The nanobody covers a surface of 5-formyltetrahydrofolate cyclo-ligase from Bacteroidota where a highly charged helix near the N-terminus runs beside a pocket rich in aromatic and aliphatic side chains. Every structure and binding outcome here is computed, and none is measured.

The target's sequence: MDKNTLRKVYLEKRRFLSQSEYERRNHLLYHRLIEFQQIHQFHCIHTFIPIKENKEPDTFPFIQYLWSNESNVEVITAISDLNSPILNHVQITEGTTFLENKWGIPEPQNSAPYPINKIDCVLVPMVVGSKTGHRIGYGKGYYDRFLQSCKDTTQFVGVTLGPLLEGDAFAGEFDIPMHSMITPFEVVEIK

The starting nanobody: QVQLQESGGGLVQAGGSLRLSCAASGSVSSMDDWGWYRQAPGKQRELVAAIFEGNKTSYANSVKGRFTISRDNAANTVYLQMNSLKPEDTAVYYCNVDVYGGWGHLGAYWGQGTQVTVSS

Here is the predicted structure of the unmutated complex.
């Protein structure tokens, strides 16, 4: 099954998550993310802001945990330019206001630009991932281009609510692999 | 932001044909991925046919050679031509679009479904 078909199938599976199962999995994911941070002690974390209507992993409790409990950690997110393949990166804080754009994406308002070379961890959204560190993203290459621009020491952490696949037959030659995968059910560190 | 309306379902004799249509209102583009799903009573919903960016298509093995997905970007409409229909094709057929932009998936939108019944 190719990437496009797998993406469509797994997006459909995500849609069928009940609200209670979505909440249960996000609760489990939250604890996994906290434990992962406690082990690795990252100082500059790039994260996505979920579109909850799409049943995306809810990273916001983890972001609030960082703001409340780890005052020396900087939190960064992306703002897309729909006419460009390049993501713009900004710092967010507890005072940051988020407004949905015309596409329903929560975007931070009045946030400062942030240099990519300070980022030491990226939470990478994915539709489905493998235990081998490969992912099927939302498509169109935006994260792969962003990850290519990160420093060599930056850790790439794939995040999804579903279980990981055993194999990676879908993986392309130029796809950037993750260093770790985090789901509600497990944490897998690759290599 | 996107509403989908299916049409073209109904009752047909085995060996017959139907053409399903799915019209979108709202913002869709050539980057978006369309699919037809079906759900028979007591069965899980399954992807039957999909059309992707660049007009690449995919079909379930059970319908290859009999069903054809196509789209008309000017009309914001996707079609499923269903030929050589069999009783096992009896199901509710749902149209879906996955809308993409910026950094990825913006949302998924679904029609209400249309019944296809194939009598033997």
């Amino acid at each position: 099954m190719d990437k496009n078909t797998l993406r469509k199938v797994y997006l459909e599976k995500r849609r069928f998550l009940s609200q209670s199962e979505y909440e249960r999995r996000n609760h489990l994911l939250y604890h996994r993310l906290i434990e992962f941070q406690q082990i690795h002690q990252f100082h500059c974390i790039h994260t996505f802001i979920p579109i909850k209507e799409n049943k995306e992993p809810d990273t916001f409790p983890f972001i609030q945990y960082l703001w409340s409990n780890e005052s020396n950690v900087e939190v960064i997110t992306a703002i897309s330019d729909l006419n460009s393949p390049i993501l713009n990166h900004v710092q967010i804080t507890e005072g940051t206001t988020f407004l949905e754009n015309k596409w329903g994406i929560p975007e931070p308002q009045n946030s400062a630009p942030y240099p990519i070379n300070k980022i030491d961890c990226v939470l990478v959204p994915m539709v489905v991932g493998s235990k081998t560190g490969h992912r099927i993203g939302y498509g169109k290459g935006y994260y792969d281009r962003f990850l290519q621009s990160c420093k060599d020491t930056t850790q790439f952490v794939g995040v999804t609510l579903g279980p990981l696949l055993e194999g990676d037959a879908f993986a392309g030659e130029f796809d950037i692999p993750m260093h770790s995968m985090i789901t509600p059910f497990e944490v897998v560190e690759i290599k | 932001q996107v509403q989908l309306q299916e049409s073209g379902g109904g009752l047909v004799q085995a060996g017959g044909s139907l053409r399903l249509s799915c019209a979108a209102s709202g913002s869709v583009s050539s980057m978006d991925d369309w699919g037809w799903y079906r759900q028979a009573p007591g069965k899980q919903r399954e992807l039957v046919a999909a059309i992707f960016e660049g007009n690449k298509t995919s079909y379930a093995n059970s319908v290859k050679g009999r069903f054809t997905i196509s789209r008309d970007n000017a009309a914001n409409t996707v079609y499923l031509q269903m030929n050589s229909l069999k009783p096992e094709d009896t199901a509710v057929y749902y149209c879906n679009v996955d809308v993409y932009g910026g950094w990825g998936h913006l949302g998924a939108y679904w029609g209400q479904g249309t019944q296809v019944t194939v009598s033997s």

Numbering is sequential along each chain, not by an antibody scheme. The binder's framework and CDR2 lie against the helix, while CDR3 reaches toward the target's loops. Both chains happen to have a Glu53 and a Trp103.

Is D33R+D98I+G102L+L106G a neutral change to the starting design?

Prediction: No, it is severely detrimental. Binder Asp98 gives up the charge that pairs with target Lys8, Arg33 adds a positive charge near that lysine, and binder Leu106 loses the side chain resting on target Trp103 and Ile105. Any of these might hurt, but no reliable complex emerges to show which.

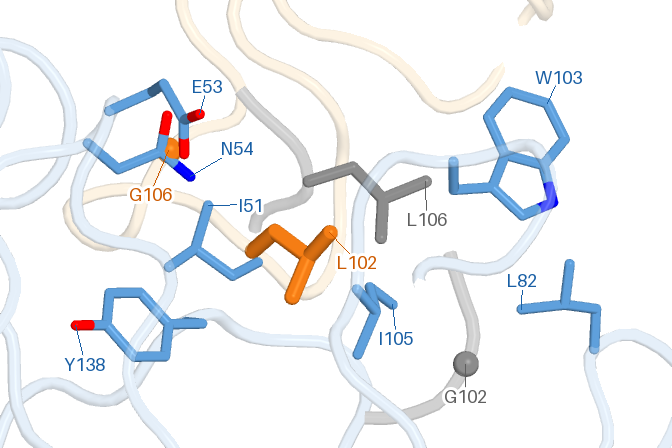
L106G+G102L overlaid on the earlier pose near target Asn54, Trp103 and Ile105, with old side chains gray, new ones orange and target residues blue. Only one of the repeated predictions is pictured each time, with dashes for its possible hydrogen bonds; some don't hold up in repeat predictions, and the text doesn't count them.

Is binding lost with A50P+F52S+S58Y+N96H?

Prediction: Yes, binding is expected to decline sharply. All the replaced residues meet the target's helix: binder Ala50 and Phe52 lie against its Lys8 and Asn4, while binder Ser58 and Asn96 hydrogen-bond to its Thr5 and Lys8. The design cannot be placed with confidence, perhaps because this face no longer fits.

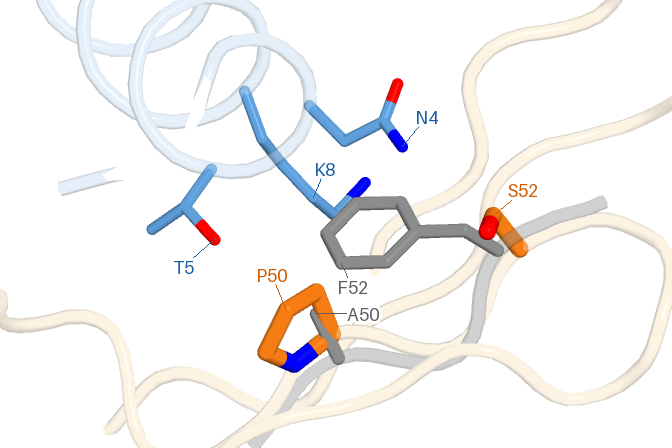
F52S+A50P overlaid on the earlier pose, beside target Asn4, Thr5 and Lys8.

Were the binder to carry F52R+N96S, how would it fare?

Prediction: Likely far worse than the starting design, which remains the current lead. The new pose is uncertain. Arginine may be unwelcome beside a lysine-bearing helix, and serine may be too short to keep binder Asn96's hydrogen bond to target Lys8.

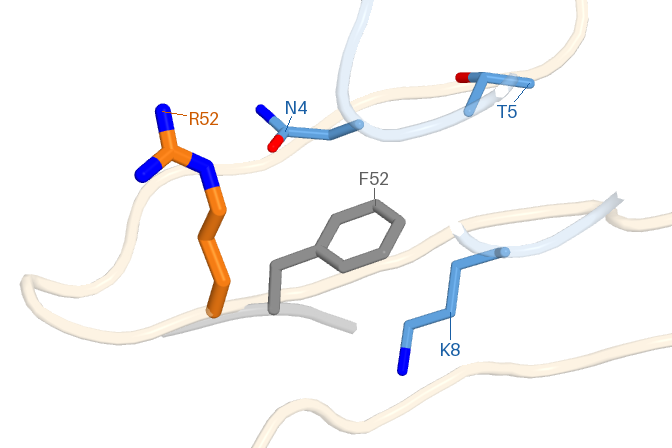
F52R with target Asn4, Thr5 and Lys8.

Does M31S+G107R leave the target bound more firmly?

Prediction: Yes, more firmly in the model, and both edits carry forward. Binder Ser31 keeps a backbone hydrogen bond to target Lys140 but loses methionine's packing, and binder Arg107 only grazes target Trp103 and Gly104. Neither explains the gain, though CDR3 resettles, bringing its His105 against target Ile105 and its Leu106 against target Tyr138.

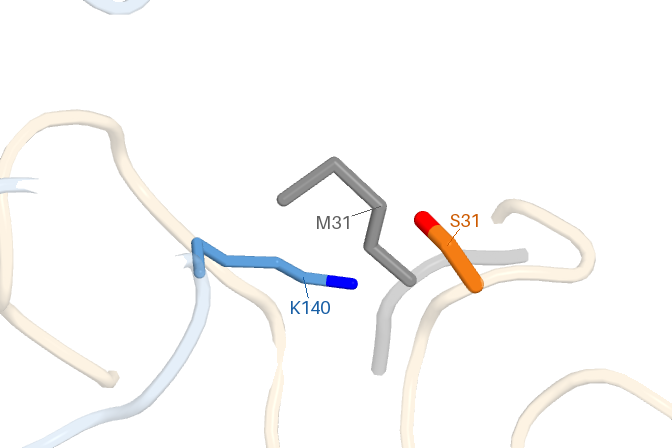
M31S beside target Lys140.

Is G104R neutral as far as binding goes?

Prediction: No, it is beneficial, and this design becomes the current lead. Binder Gly104 hardly reaches the target. Arginine extends along target Ile51, Pro125 and Tyr138, hydrogen-bonds to the backbone of Ile49 and forms a salt bridge with Glu56. The pocket seems to suit both its nonpolar stem and its charged tip.

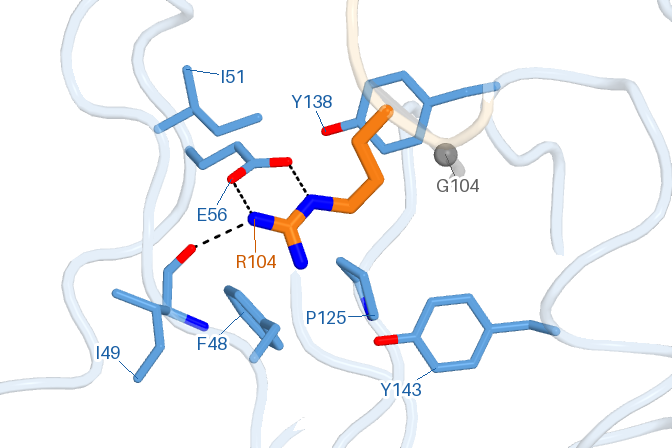
G104R among target Ile49, Ile51, Glu56, Pro125 and Tyr138.

Is binding lost with G101S?

Prediction: Yes, modelled binding declines. Binder Gly101 brushes target Leu82 and Trp103, whereas serine finds no lasting partner here. Nearby, binder Arg104 loses its packing against target Tyr138, and binder His105 leaves target Trp103 and Ile105 for Leu11. The cost may lie in this rearrangement of the loop.

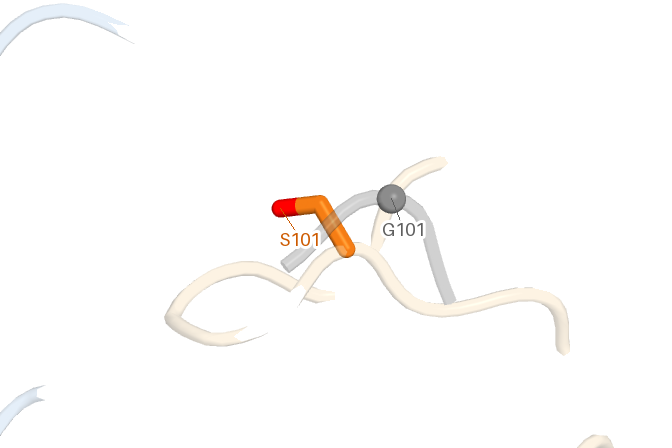
G101S with the old binder overlaid on the new pose and no target residue near enough to draw.

How would a binder carrying R104F fare against the current lead?

Prediction: Likely worse. Phenylalanine nestles against target Phe48, Pro125, Tyr138 and Tyr143, but cannot reproduce arginine's salt bridge to target Glu56 or its hydrogen bond to Ile49. Filling the pocket apparently does not make up for losing these polar partners.

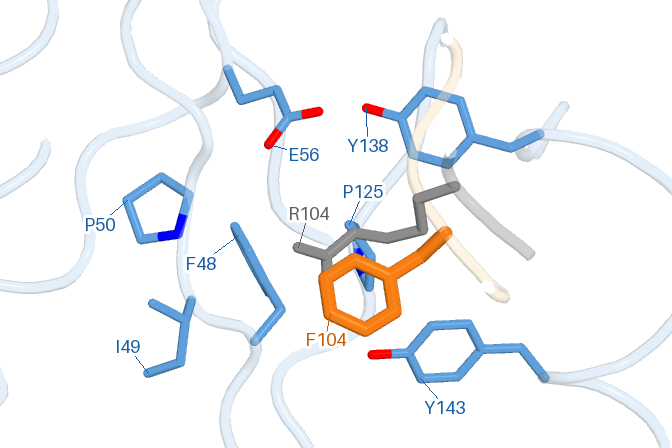
R104F among target Phe48, Glu56, Pro125, Tyr138 and Tyr143.

Would F52Q+W103L+R104M+L106M hold the target more firmly?

Prediction: No, the computed hold is much weaker. Binder Met104 occupies the pocket without arginine's polar bonds. Binder Leu103 stays by target Ala78 and Ser80 but lacks tryptophan's reach to Leu87, Tyr142 and Tyr143. Binder Gln52 loses contact with target Lys8, while binder Met106 keeps leucine's partners. The losses cannot be weighed separately.

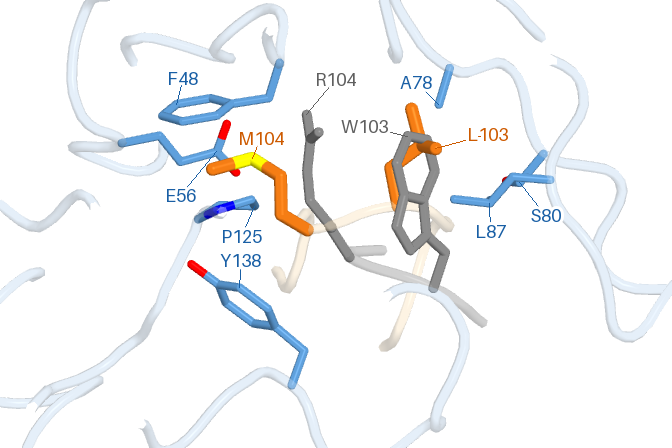
R104M+W103L with target Phe48, Glu56, Ala78, Ser80 and Leu87.

Is S31Y+W34Y+W103M+H105K a neutral change?

Prediction: No, it is strongly detrimental. Binder Met103 keeps most of tryptophan's neighbours but loses target Ala78. Binder Lys105 trades histidine's packing against target Leu82, Trp103 and Ile105 for Leu11 and a backbone hydrogen bond to Asn54. Binder Tyr31 gains contact with target Lys140, and position 34 stays marginal. Losing the CDR3 rings is a plausible cause, though no edit is isolated.

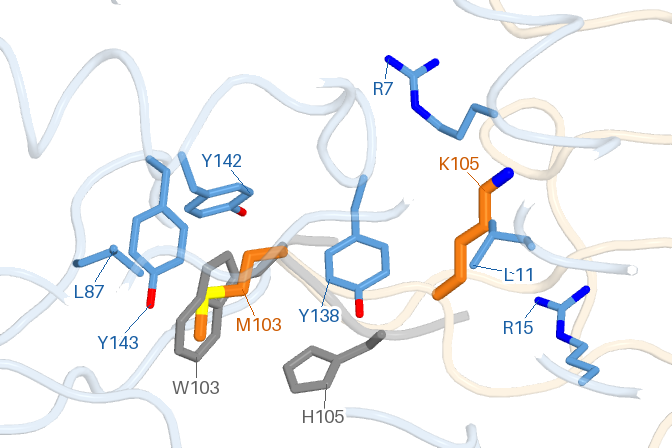
W103M+H105K with target Leu11, Leu87, Tyr142 and Tyr143.

Does G101A+R107G cost any binding?

Prediction: No, binding is expected to be preserved, and the current lead stays. Binder Arg107, which in the current lead rests against target Trp103, gives up that contact while binder Ala101 picks it up. Either the edits compensate or neither matters much.

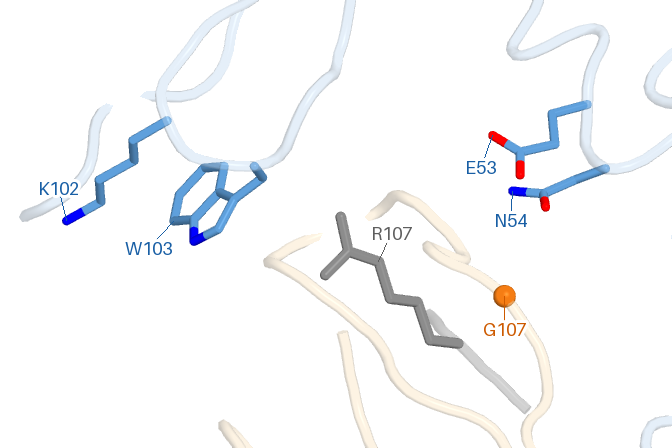
R107G near target Glu53, Asn54, Lys102 and Trp103.

Were the binder to carry S58D+G102V, how would it compare?

Prediction: Likely on par with the current lead, so neither edit is kept. Binder Asp58 retains serine's hydrogen bond to target Thr5 but sits near the like charge of target Asp2. Binder Val102 adds a contact with target Trp103 that glycine lacks. A small penalty and a small gain may cancel.

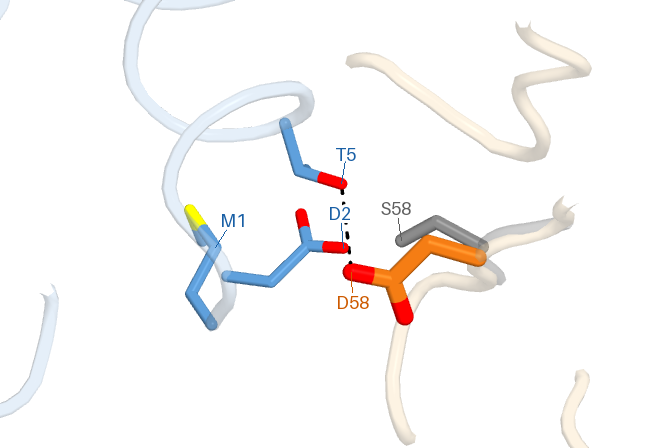
S58D beside target Met1, Asp2 and Thr5.

Is the target bound more firmly with D33N?

Prediction: No, about as firmly in the model, and the edit is not retained. Binder Asp33 makes a backbone hydrogen bond to target Lys8, whereas asparagine only skims that residue. Neither this bond nor the charge at position 33 appears essential.

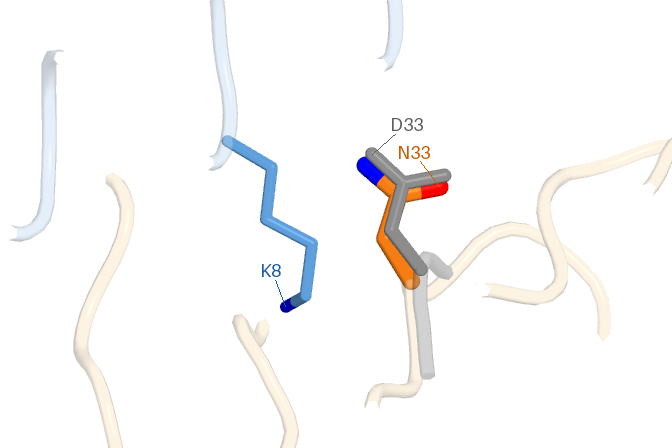
D33N beside target Lys8.

Is D98E+G101Y+W103F+R104Y neutral for binding?

Prediction: No, it is detrimental. Binder Glu98 keeps the salt bridges to target Lys8 and Arg15, and binder Tyr101 adds packing and a hydrogen bond to target Asn54. However, binder Phe103 loses target Tyr143, and binder Tyr104, though still bonded to the backbone of target Ile49, forms no salt bridge with Glu56. These losses may outweigh the additions.

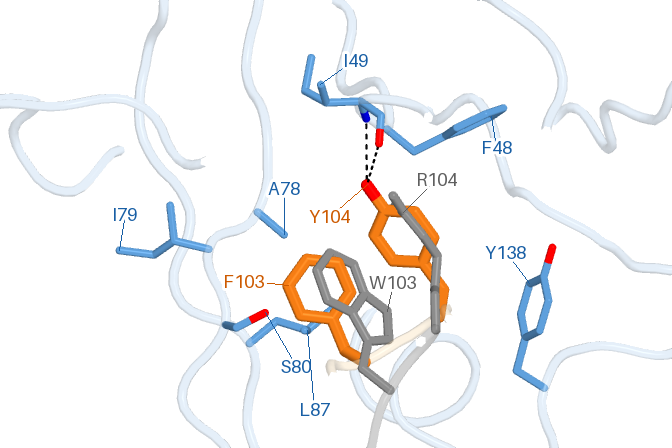
R104Y+W103F with target Phe48, Ile49, Ala78, Leu87 and Tyr138.

Is binding lost with F52Q+G101P?

Prediction: Yes, computed binding falls steeply. Binder Gln52 hydrogen-bonds to target Asn4 but no longer covers Lys8 as phenylalanine does, and binder Tyr37 also comes off that lysine. Binder Pro101 meets target Trp103, yet restricts a backbone that glycine leaves flexible. Either edit could be responsible.

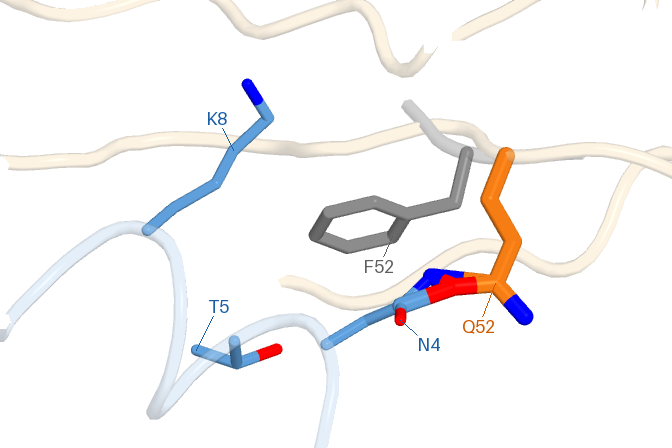
F52Q with target Asn4, Thr5 and Lys8.

How would F52L+Y100W fare relative to the current lead?

Prediction: Likely far worse. Binder Trp100 settles against target Tyr138 and Lys140, where tyrosine makes only glancing contacts. Meanwhile, binder Leu52 keeps target Asn4 but loses Lys8, and binder His105 leaves target Trp103. Hydrophobicity alone may not replace the ring at position 52, although the bulkier residue at 100 could also be at fault.

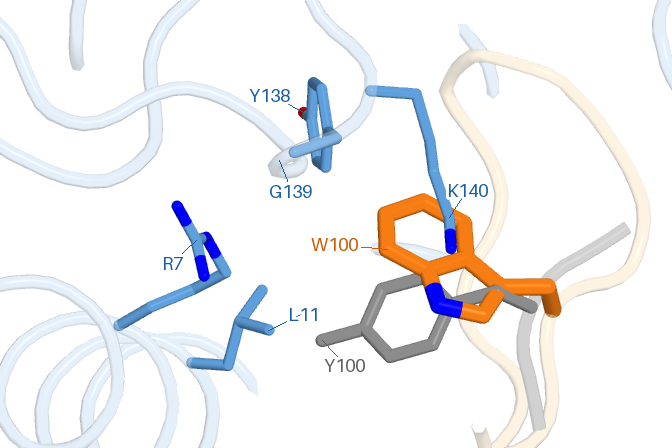
Y100W among target Arg7, Leu11, Tyr138 and Lys140.

Does K56R+N96D+Y100R+G101S leave the target bound more firmly than the current lead does?

Prediction: Yes, a firmer hold is expected, and all these edits carry forward. Binder Asp96 turns asparagine's hydrogen bond with target Lys8 into a salt bridge. Binder Arg100 hydrogen-bonds to the backbone of target Tyr138 and lies along Lys140 despite their like charges. Binder Ser101, unfavorable on its own earlier, now bonds to the backbone of target Trp103, suggesting that its value depends on its neighbours. Binder Arg56 merely brushes target Asn4. The credit belongs to the combination.

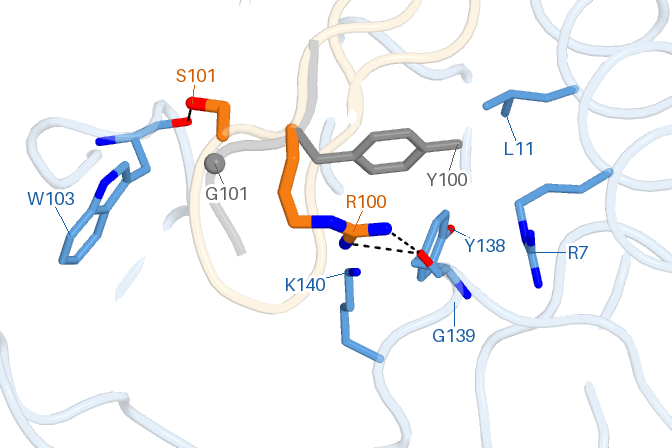
Y100R+G101S with target Trp103, Tyr138, Gly139 and Lys140.

The best design overall is therefore M31S+K56R+N96D+Y100R+G101S+G104R+G107R. It has a confidently modelled interface and is predicted to bind far better than the starting nanobody.

Its sequence: QVQLQESGGGLVQAGGSLRLSCAASGSVSSSDDWGWYRQAPGKQRELVAAIFEGNRTSYANSVKGRFTISRDNAANTVYLQMNSLKPEDTAVYYCDVDVRSGWRHLRAYWGQGTQVTVSS

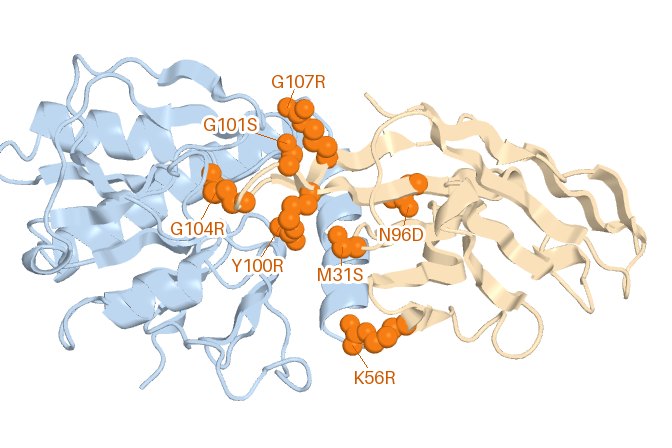
The whole final complex, with the target pale blue, the binder pale orange and side chains that differ from the start as orange spheres.

What, then, does this target want from a binder? In the pocket, the predictions favor arginine at binder position 104, long enough to pack against the walls and able to bond with target Glu56 and the backbone of Ile49. This is the clearest lesson, since single edits place arginine above both glycine and phenylalanine. Beside it they favor binder Trp103, spread across target Ala78, Leu87, Tyr142 and Tyr143, and binder His105 against target Ile105, though this evidence comes from combined edits.

Along the helix, the predictions favor surrounding target Lys8 with acids and rings: binder Asp96 and Asp98 meet its charge, while binder Phe52 and Tyr37 pack against it. Binder Arg100 and Ser101 add hydrogen bonds to the target's backbone and are supported only as part of a set. Binder positions 33, 58, 102 and 107 appear more forgiving.

The predictions argue against an uncharged residue at binder position 104, a smaller one at 103, and removing the polar partners of target Lys8 at binder positions 96 and 98. They also caution against replacing binder Phe52: it is never edited alone, but every design without it is predicted to fare far worse.